Biochemist: The target is an N-acetyltransferase domain-containing protein from Cytophagales: MNLTSERLIYTQVTLAEKENYMRWYTDDVVMKYITGAGLNKEQAEARFAKSLDTNQTYPNMGFYTVKHQESGEFIGIAKFTYLDEEQTQIEVGYGMMPEHWGQGYATEMLRCLMTHAQSFPQTKELIGIVNPENNASVKVLTKQGFSLYRATFGEQPAEYYKFEL

The starting nanobody, numbered sequentially along its chain, is: QVQLVESGGGLVQPGGSLRLSCAASRSIDFFYESGWYRQAPGKERESVASHDRDGITNYADSVKGRFTISRDNAKNTVYLQMNSLKPEDTAVYYCTTRRPSEPENSWGQGTQVTVSS

Backbone model:
């Protein structure tokens, strides 16, 4: 079903949301800290297809389009996906179009996902994965009690933050 | 921890091909990220190709169009197909896998690839 928070509604991505999904994943600014640049059309379509498959496999989680409740404006994408077959870890992710930055939406989205996680009794940890240079995203995670536990280096560096449930 | 063993390295002439294999000691599901790194003498280890946790492949610009990463989950094996090899591809190639729950990546011992005439 849908998730809601103070200002936002979260709907699992469907075929109807393809345009918004493609707009997000092909945007160079949005994707700077994920892949370095926006995905090309073929890459974005492959990721969309995978997101739909994930949502079909796990009906209470997956990838969500996030919209403002009152205006219906597309805000961004939330991620709430298993990271293991044992279902002990869930990745939480949040991102919004650049015109929506600076309004506390990232924190609102993360809190919503953390609340949703309480419906998953096998899950032990929430994991946030961020580019270490994305200082804003790191701050959102750490303010909500996530702790750094792992880092990778190379062309697409990442830091792994966990919150124990 | 998953143990990883690379194979398939060797000496090859420029323009040639090699296929590297990375056998895992236990099942790796598609939630594992996996990848290939390489390290040439006097240089830092660099990412070559990876398969992320969402099933999307990524490549270093220097190998795009020439290298292909793949995996066979039934055999617990990750592959790197290397075509149109250049002397600049000479390095020790390392396989790695990771799960977010583990504090460190699992790394193989490496396999030498030498491209020279």

Structural biologist: Every structure here, and every gain, loss or lack of change, is computed rather than measured.

Biochemist: What do R99Y and N105Q do together in the nanobody's CDR3?

Structural biologist: The modelled interaction gets weaker. R99 forms salt bridges with the target's D84 and E86, which tyrosine cannot, and N105 hydrogen-bonds to the target's R150. The new design has no reliable pose, and neither swap can be blamed separately.

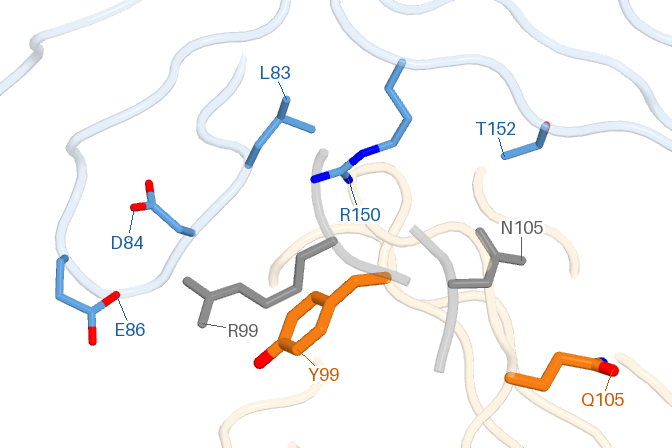
R99Y and N105Q near target L83, D84, E86, R150 and T152, with old side chains gray, new ones orange and target residues blue. The close-ups each come from a single predicted structure, whose polar contacts are dashed; the text counts only contacts that most of the models share.

Biochemist: And D52N, in CDR2?

Structural biologist: It is predicted to bind better and becomes the running best. The aspartate's salt bridge to target R47 gives way to a hydrogen bond from the neutral amide to target Q156. The pose shifts too: binder F31 leaves target Y82 and L83, binder D29 no longer sits by the like-charged target E85, and binder R26 pairs with E85 and E86. The gain may come from this wider rearrangement.

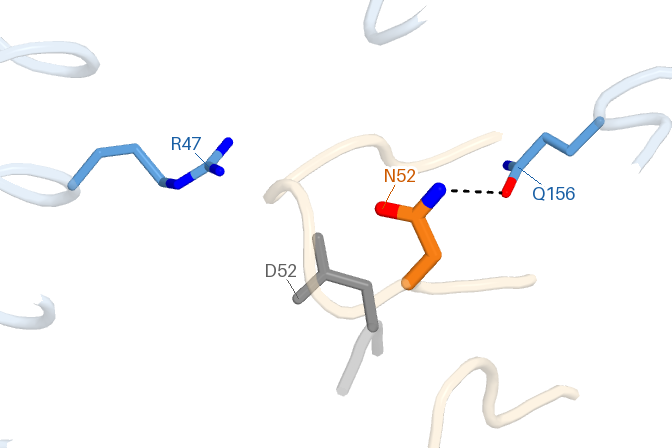
D52N with target R47 and Q156.

Biochemist: Keeping N52, what about D54M in CDR2 with S101T in CDR3?

Structural biologist: Predicted binding is far worse. D54 rests against target I34 and forms a salt bridge with target R47, while S101 only grazes the target. Losing the charge is a plausible cause, but the swaps come together and leave no dependable pose to inspect.

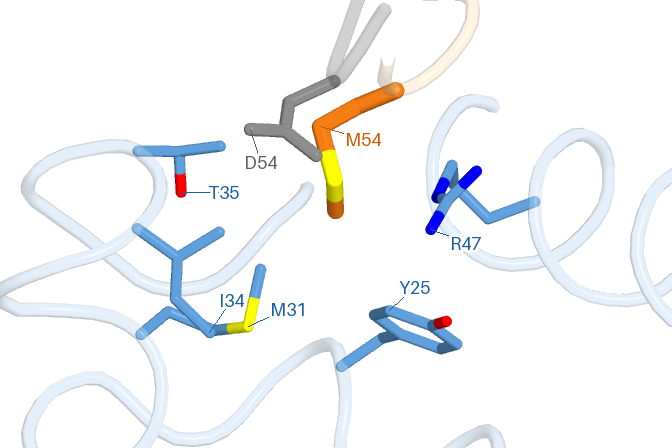
D54M with target Y25, M31, I34, T35 and R47.

Biochemist: How does R26H fare in CDR1?

Structural biologist: The modelled interaction weakens sharply, and the placement becomes uncertain. R26 forms salt bridges with E85 and E86 on an acidic target loop. Histidine is shorter and mostly uncharged, so it probably cannot sustain them.

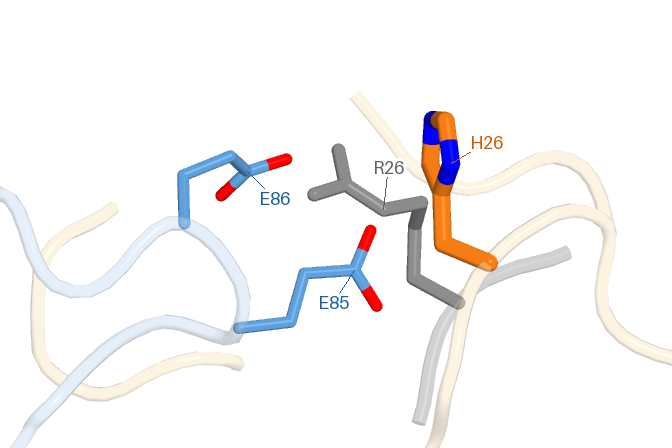
R26H with target E85 and E86.

Biochemist: What happens with R53S in CDR2?

Structural biologist: This design is predicted to bind much worse, with no trustworthy pose. R53 lies near the like-charged target K79 but also forms a salt bridge with target E91. Serine gives up both, which suggests that the attraction outweighs the repulsion.

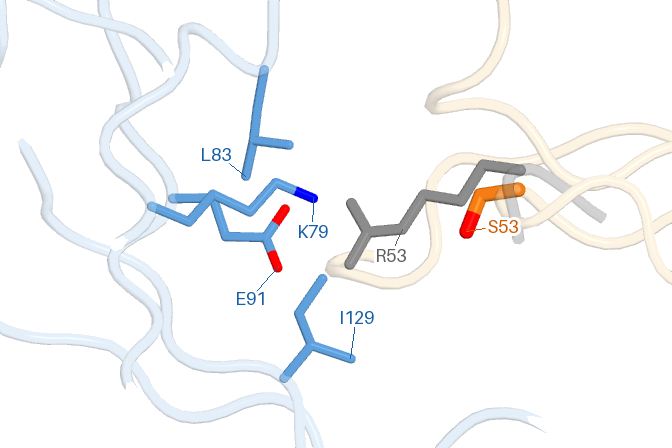
R53S, laid onto the earlier design's pose, with target K79, L83, E91 and I129.

Biochemist: And P100S, in CDR3?

Structural biologist: The modelled interaction is far weaker, and the docking is unresolved. The proline ring nestles against target L83, I129 and Y160, while its backbone hydrogen-bonds to target Y149. Serine offers that greasy patch little and probably loosens the loop.

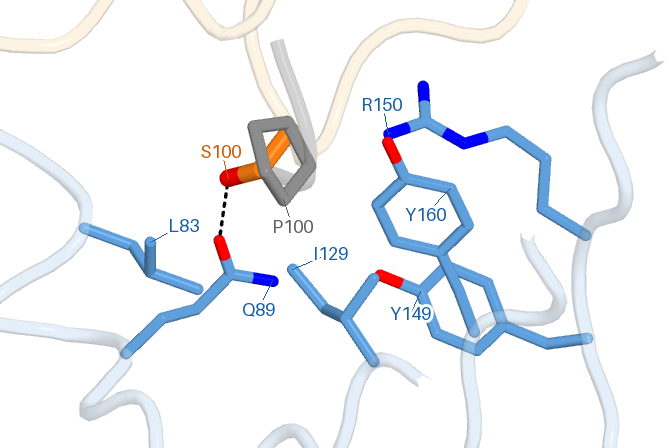
P100S with target L83, Q89, I129, Y149, R150 and Y160.

Biochemist: What does S50D do in CDR2?

Structural biologist: It makes predicted binding much worse. S50 merely brushes target Q156, and the variant cannot be placed with confidence, so the contacts don't explain the drop. A charge may be hard to accommodate there.

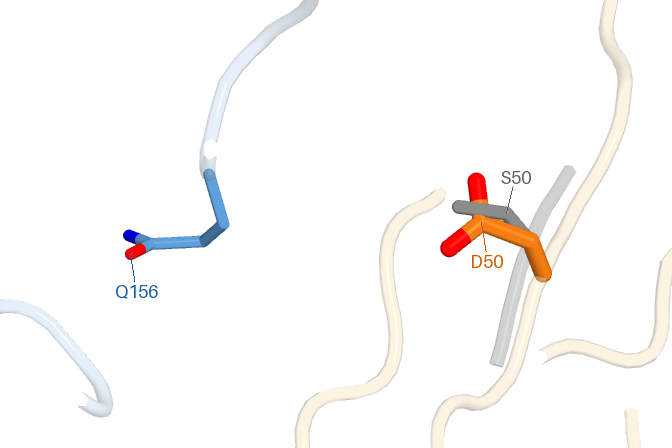
S50D with target Q156.

Biochemist: How about R98W in CDR3?

Structural biologist: The design is predicted to bind worse. R98 sits beside the like-charged target R150 but hydrogen-bonds to target T152 and Y160. Tryptophan lies against R150 and makes neither bond. The pose also shifts, restoring binder F31's contact with target L83 but breaking binder R26's salt bridges. Those lost polar contacts seem to cost more than removing the repulsion saves.

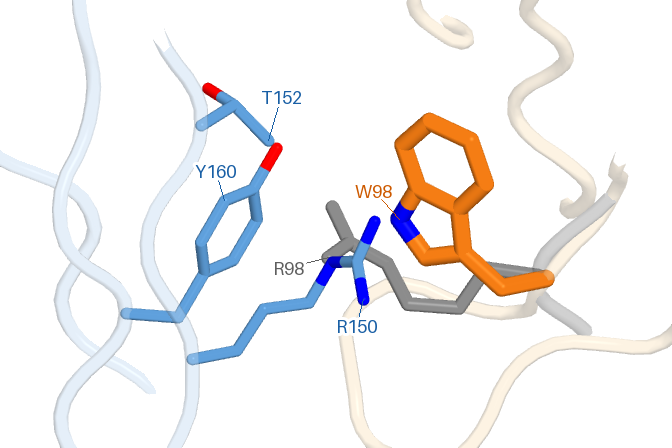
R98W, with the old binder laid onto the new pose, beside target R150, T152 and Y160.

Biochemist: And P103D, further along that loop?

Structural biologist: The modelled interaction becomes much weaker, with no credible pose. P103 has only glancing contact with target R150, so the contacts offer little explanation. Proline may be holding CDR3 in shape.

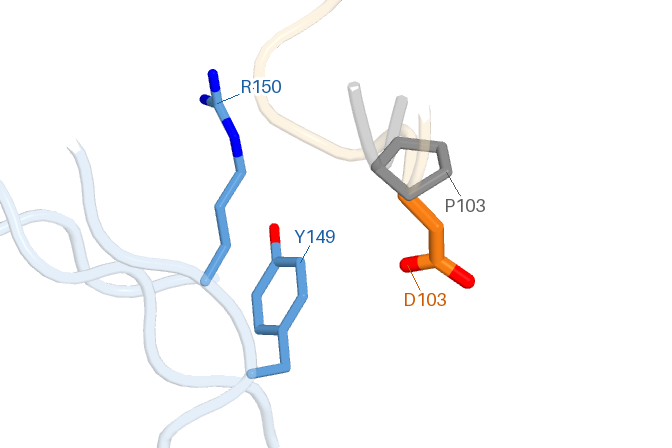
P103D with target Y149 and R150.

Biochemist: What comes of I56L in CDR2 plus S101R in CDR3?

Structural biologist: Together they are predicted to bind far worse. I56 leans on target T35, and S101 skims target L83, D84 and Q89. Leucine branches differently and arginine needs much more room, but without a settled pose, either could be responsible.

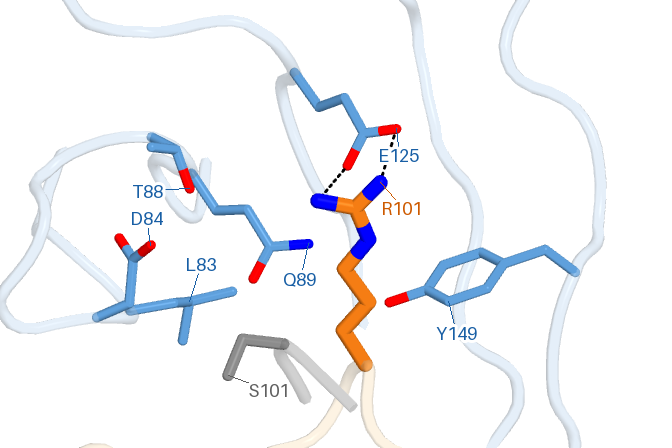
S101R with target L83, D84, T88, Q89, E125 and Y149.

Biochemist: What about F30V in CDR1 with E104F in CDR3?

Structural biologist: Predicted binding falls steeply, and the pose is doubtful. F30 spreads across the target from Y82 to E85, whereas E104 hardly reaches target R150. Valine would cover less of that surface, though the added phenylalanine could also contribute.

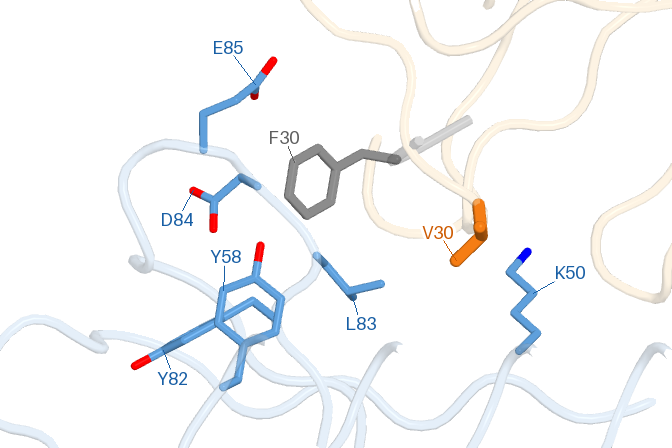
F30V, laid onto the earlier design's pose, with target K50, Y58, Y82, L83, D84 and E85.

Biochemist: And Y32V in CDR1 with D54Q in CDR2?

Structural biologist: That pair gives a much weaker modelled interaction and no convincing placement. Y32 contacts target I129, which valine may be too short to reach, and glutamine lacks D54's charge for pairing with target R47. Their effects cannot be separated.

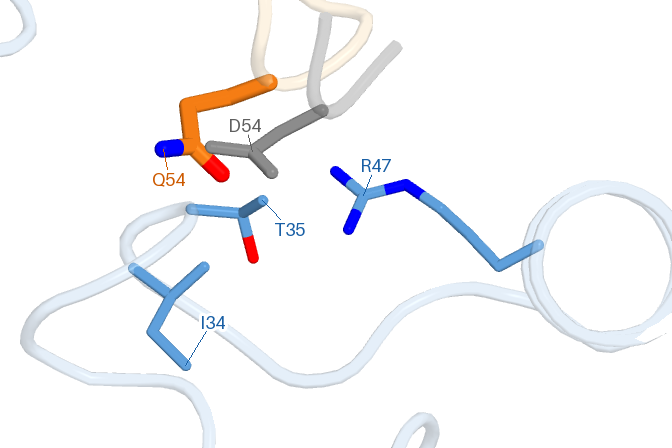
D54Q with target I34, T35 and R47.

Biochemist: Back at binder position 98, what does R98E do?

Structural biologist: The modelled interaction gets stronger, making this the running best, with N52 retained. Glutamate removes the repulsion with target R150 and still touches R150 and T152. It loses the hydrogen bond to T152 but, unlike tryptophan, keeps the one to target Y160. Binder Y32 and I56 also gain contact with target A158 and Q156, respectively. The site seems to prefer a hydrogen-bonding side chain without positive charge.

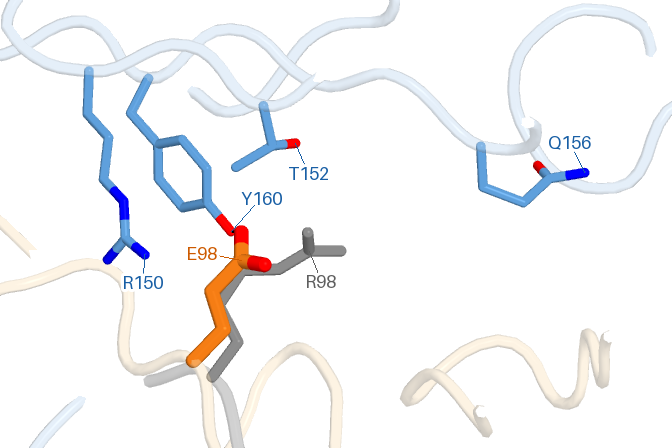
R98E with target R150, T152, Q156 and Y160.

Biochemist: On top of that, what about N58K in CDR2 and N105P in CDR3?

Structural biologist: This design is predicted to bind far better, and both swaps join the running best. N58 simply touches target E155, while the longer lysine hydrogen-bonds to its backbone and also reaches target Q156. P105 exchanges the asparagine's hydrogen bond to target R150 for contact with target F153.

Binder Y32 and E33 make new contacts along the same target loop, and binder E98 now forms a salt bridge with R150, although binder P100 loses target I129 and Y149. A closer fit to that loop probably explains the gain, but neither swap earns the credit alone.

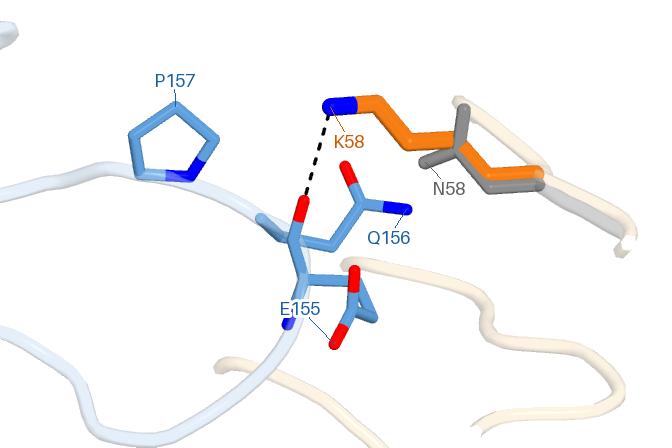
N58K with target E155, Q156 and P157.

Biochemist: How do D54Y and E98L fare from there?

Structural biologist: The modelled interaction gets far weaker. Y54 lies against target I34, T35 and R47 but loses the salt bridge and backbone hydrogen bond to R47. L98 touches target R150 and Y160 but gives up the salt bridge to R150 and the hydrogen bonds to Y160 and the target's F153 backbone. Binder P100 regains its lost contacts, yet nonpolar packing seems a poor substitute for these charge pairs. Each swap's share is unknown.

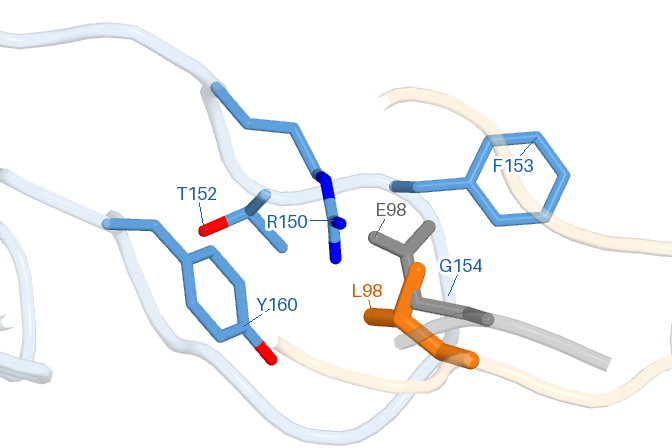
E98L with target R150, T152, F153, G154 and Y160.

Biochemist: Which design comes out best overall?

Structural biologist: The one carrying D52N, N58K, R98E and N105P. It is predicted to bind far better than the start, with a confidently modelled interface.

Its sequence is: QVQLVESGGGLVQPGGSLRLSCAASRSIDFFYESGWYRQAPGKERESVASHNRDGITKYADSVKGRFTISRDNAKNTVYLQMNSLKPEDTAVYYCTTERPSEPEPSWGQGTQVTVSS

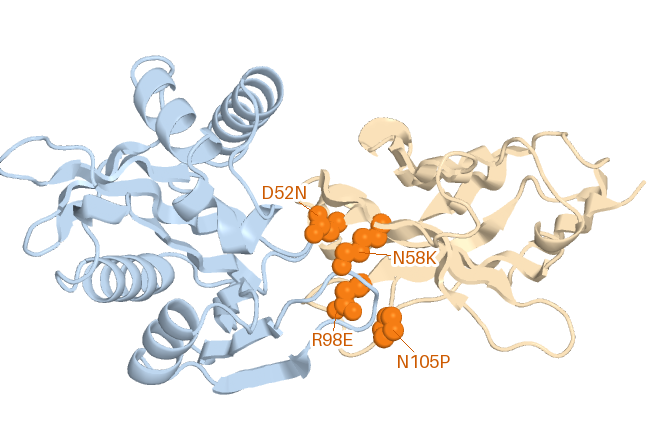
The whole final complex, with the target pale blue, the binder pale orange and side chains that differ from the start as orange spheres.

Biochemist: So what does this target want from a binder?

Structural biologist: The predictions favor charges matched to each patch. Binder R26 and R99 face the target's acidic loop around E85, and binder R53 pairs with target E91. The target's R47 and R150 are met by acids, binder D54 and E98.

They also favor hydrogen bonding to the target's E155 and Q156, supplied by binder E33, S50, N52, K58 and the framework residue Y37. Rings provide much of the packing: binder F30 against target Y82 to E85, Y32 against I129, P100 against L83 and Y160, and P105 against F153. Support for binder positions 30, 32, 54, 58, 99 and 105 is less direct, because they change only in paired swaps.

The predictions argue against giving up the arginines at binder positions 26 and 53 or the prolines at 100 and 103, adding an acid at 50, or putting a positive or hydrophobic side chain at 98. Even lightly contacting positions can be costly to change, and a lost salt bridge, as with D52N, is best judged by what the whole modelled interface gains in return.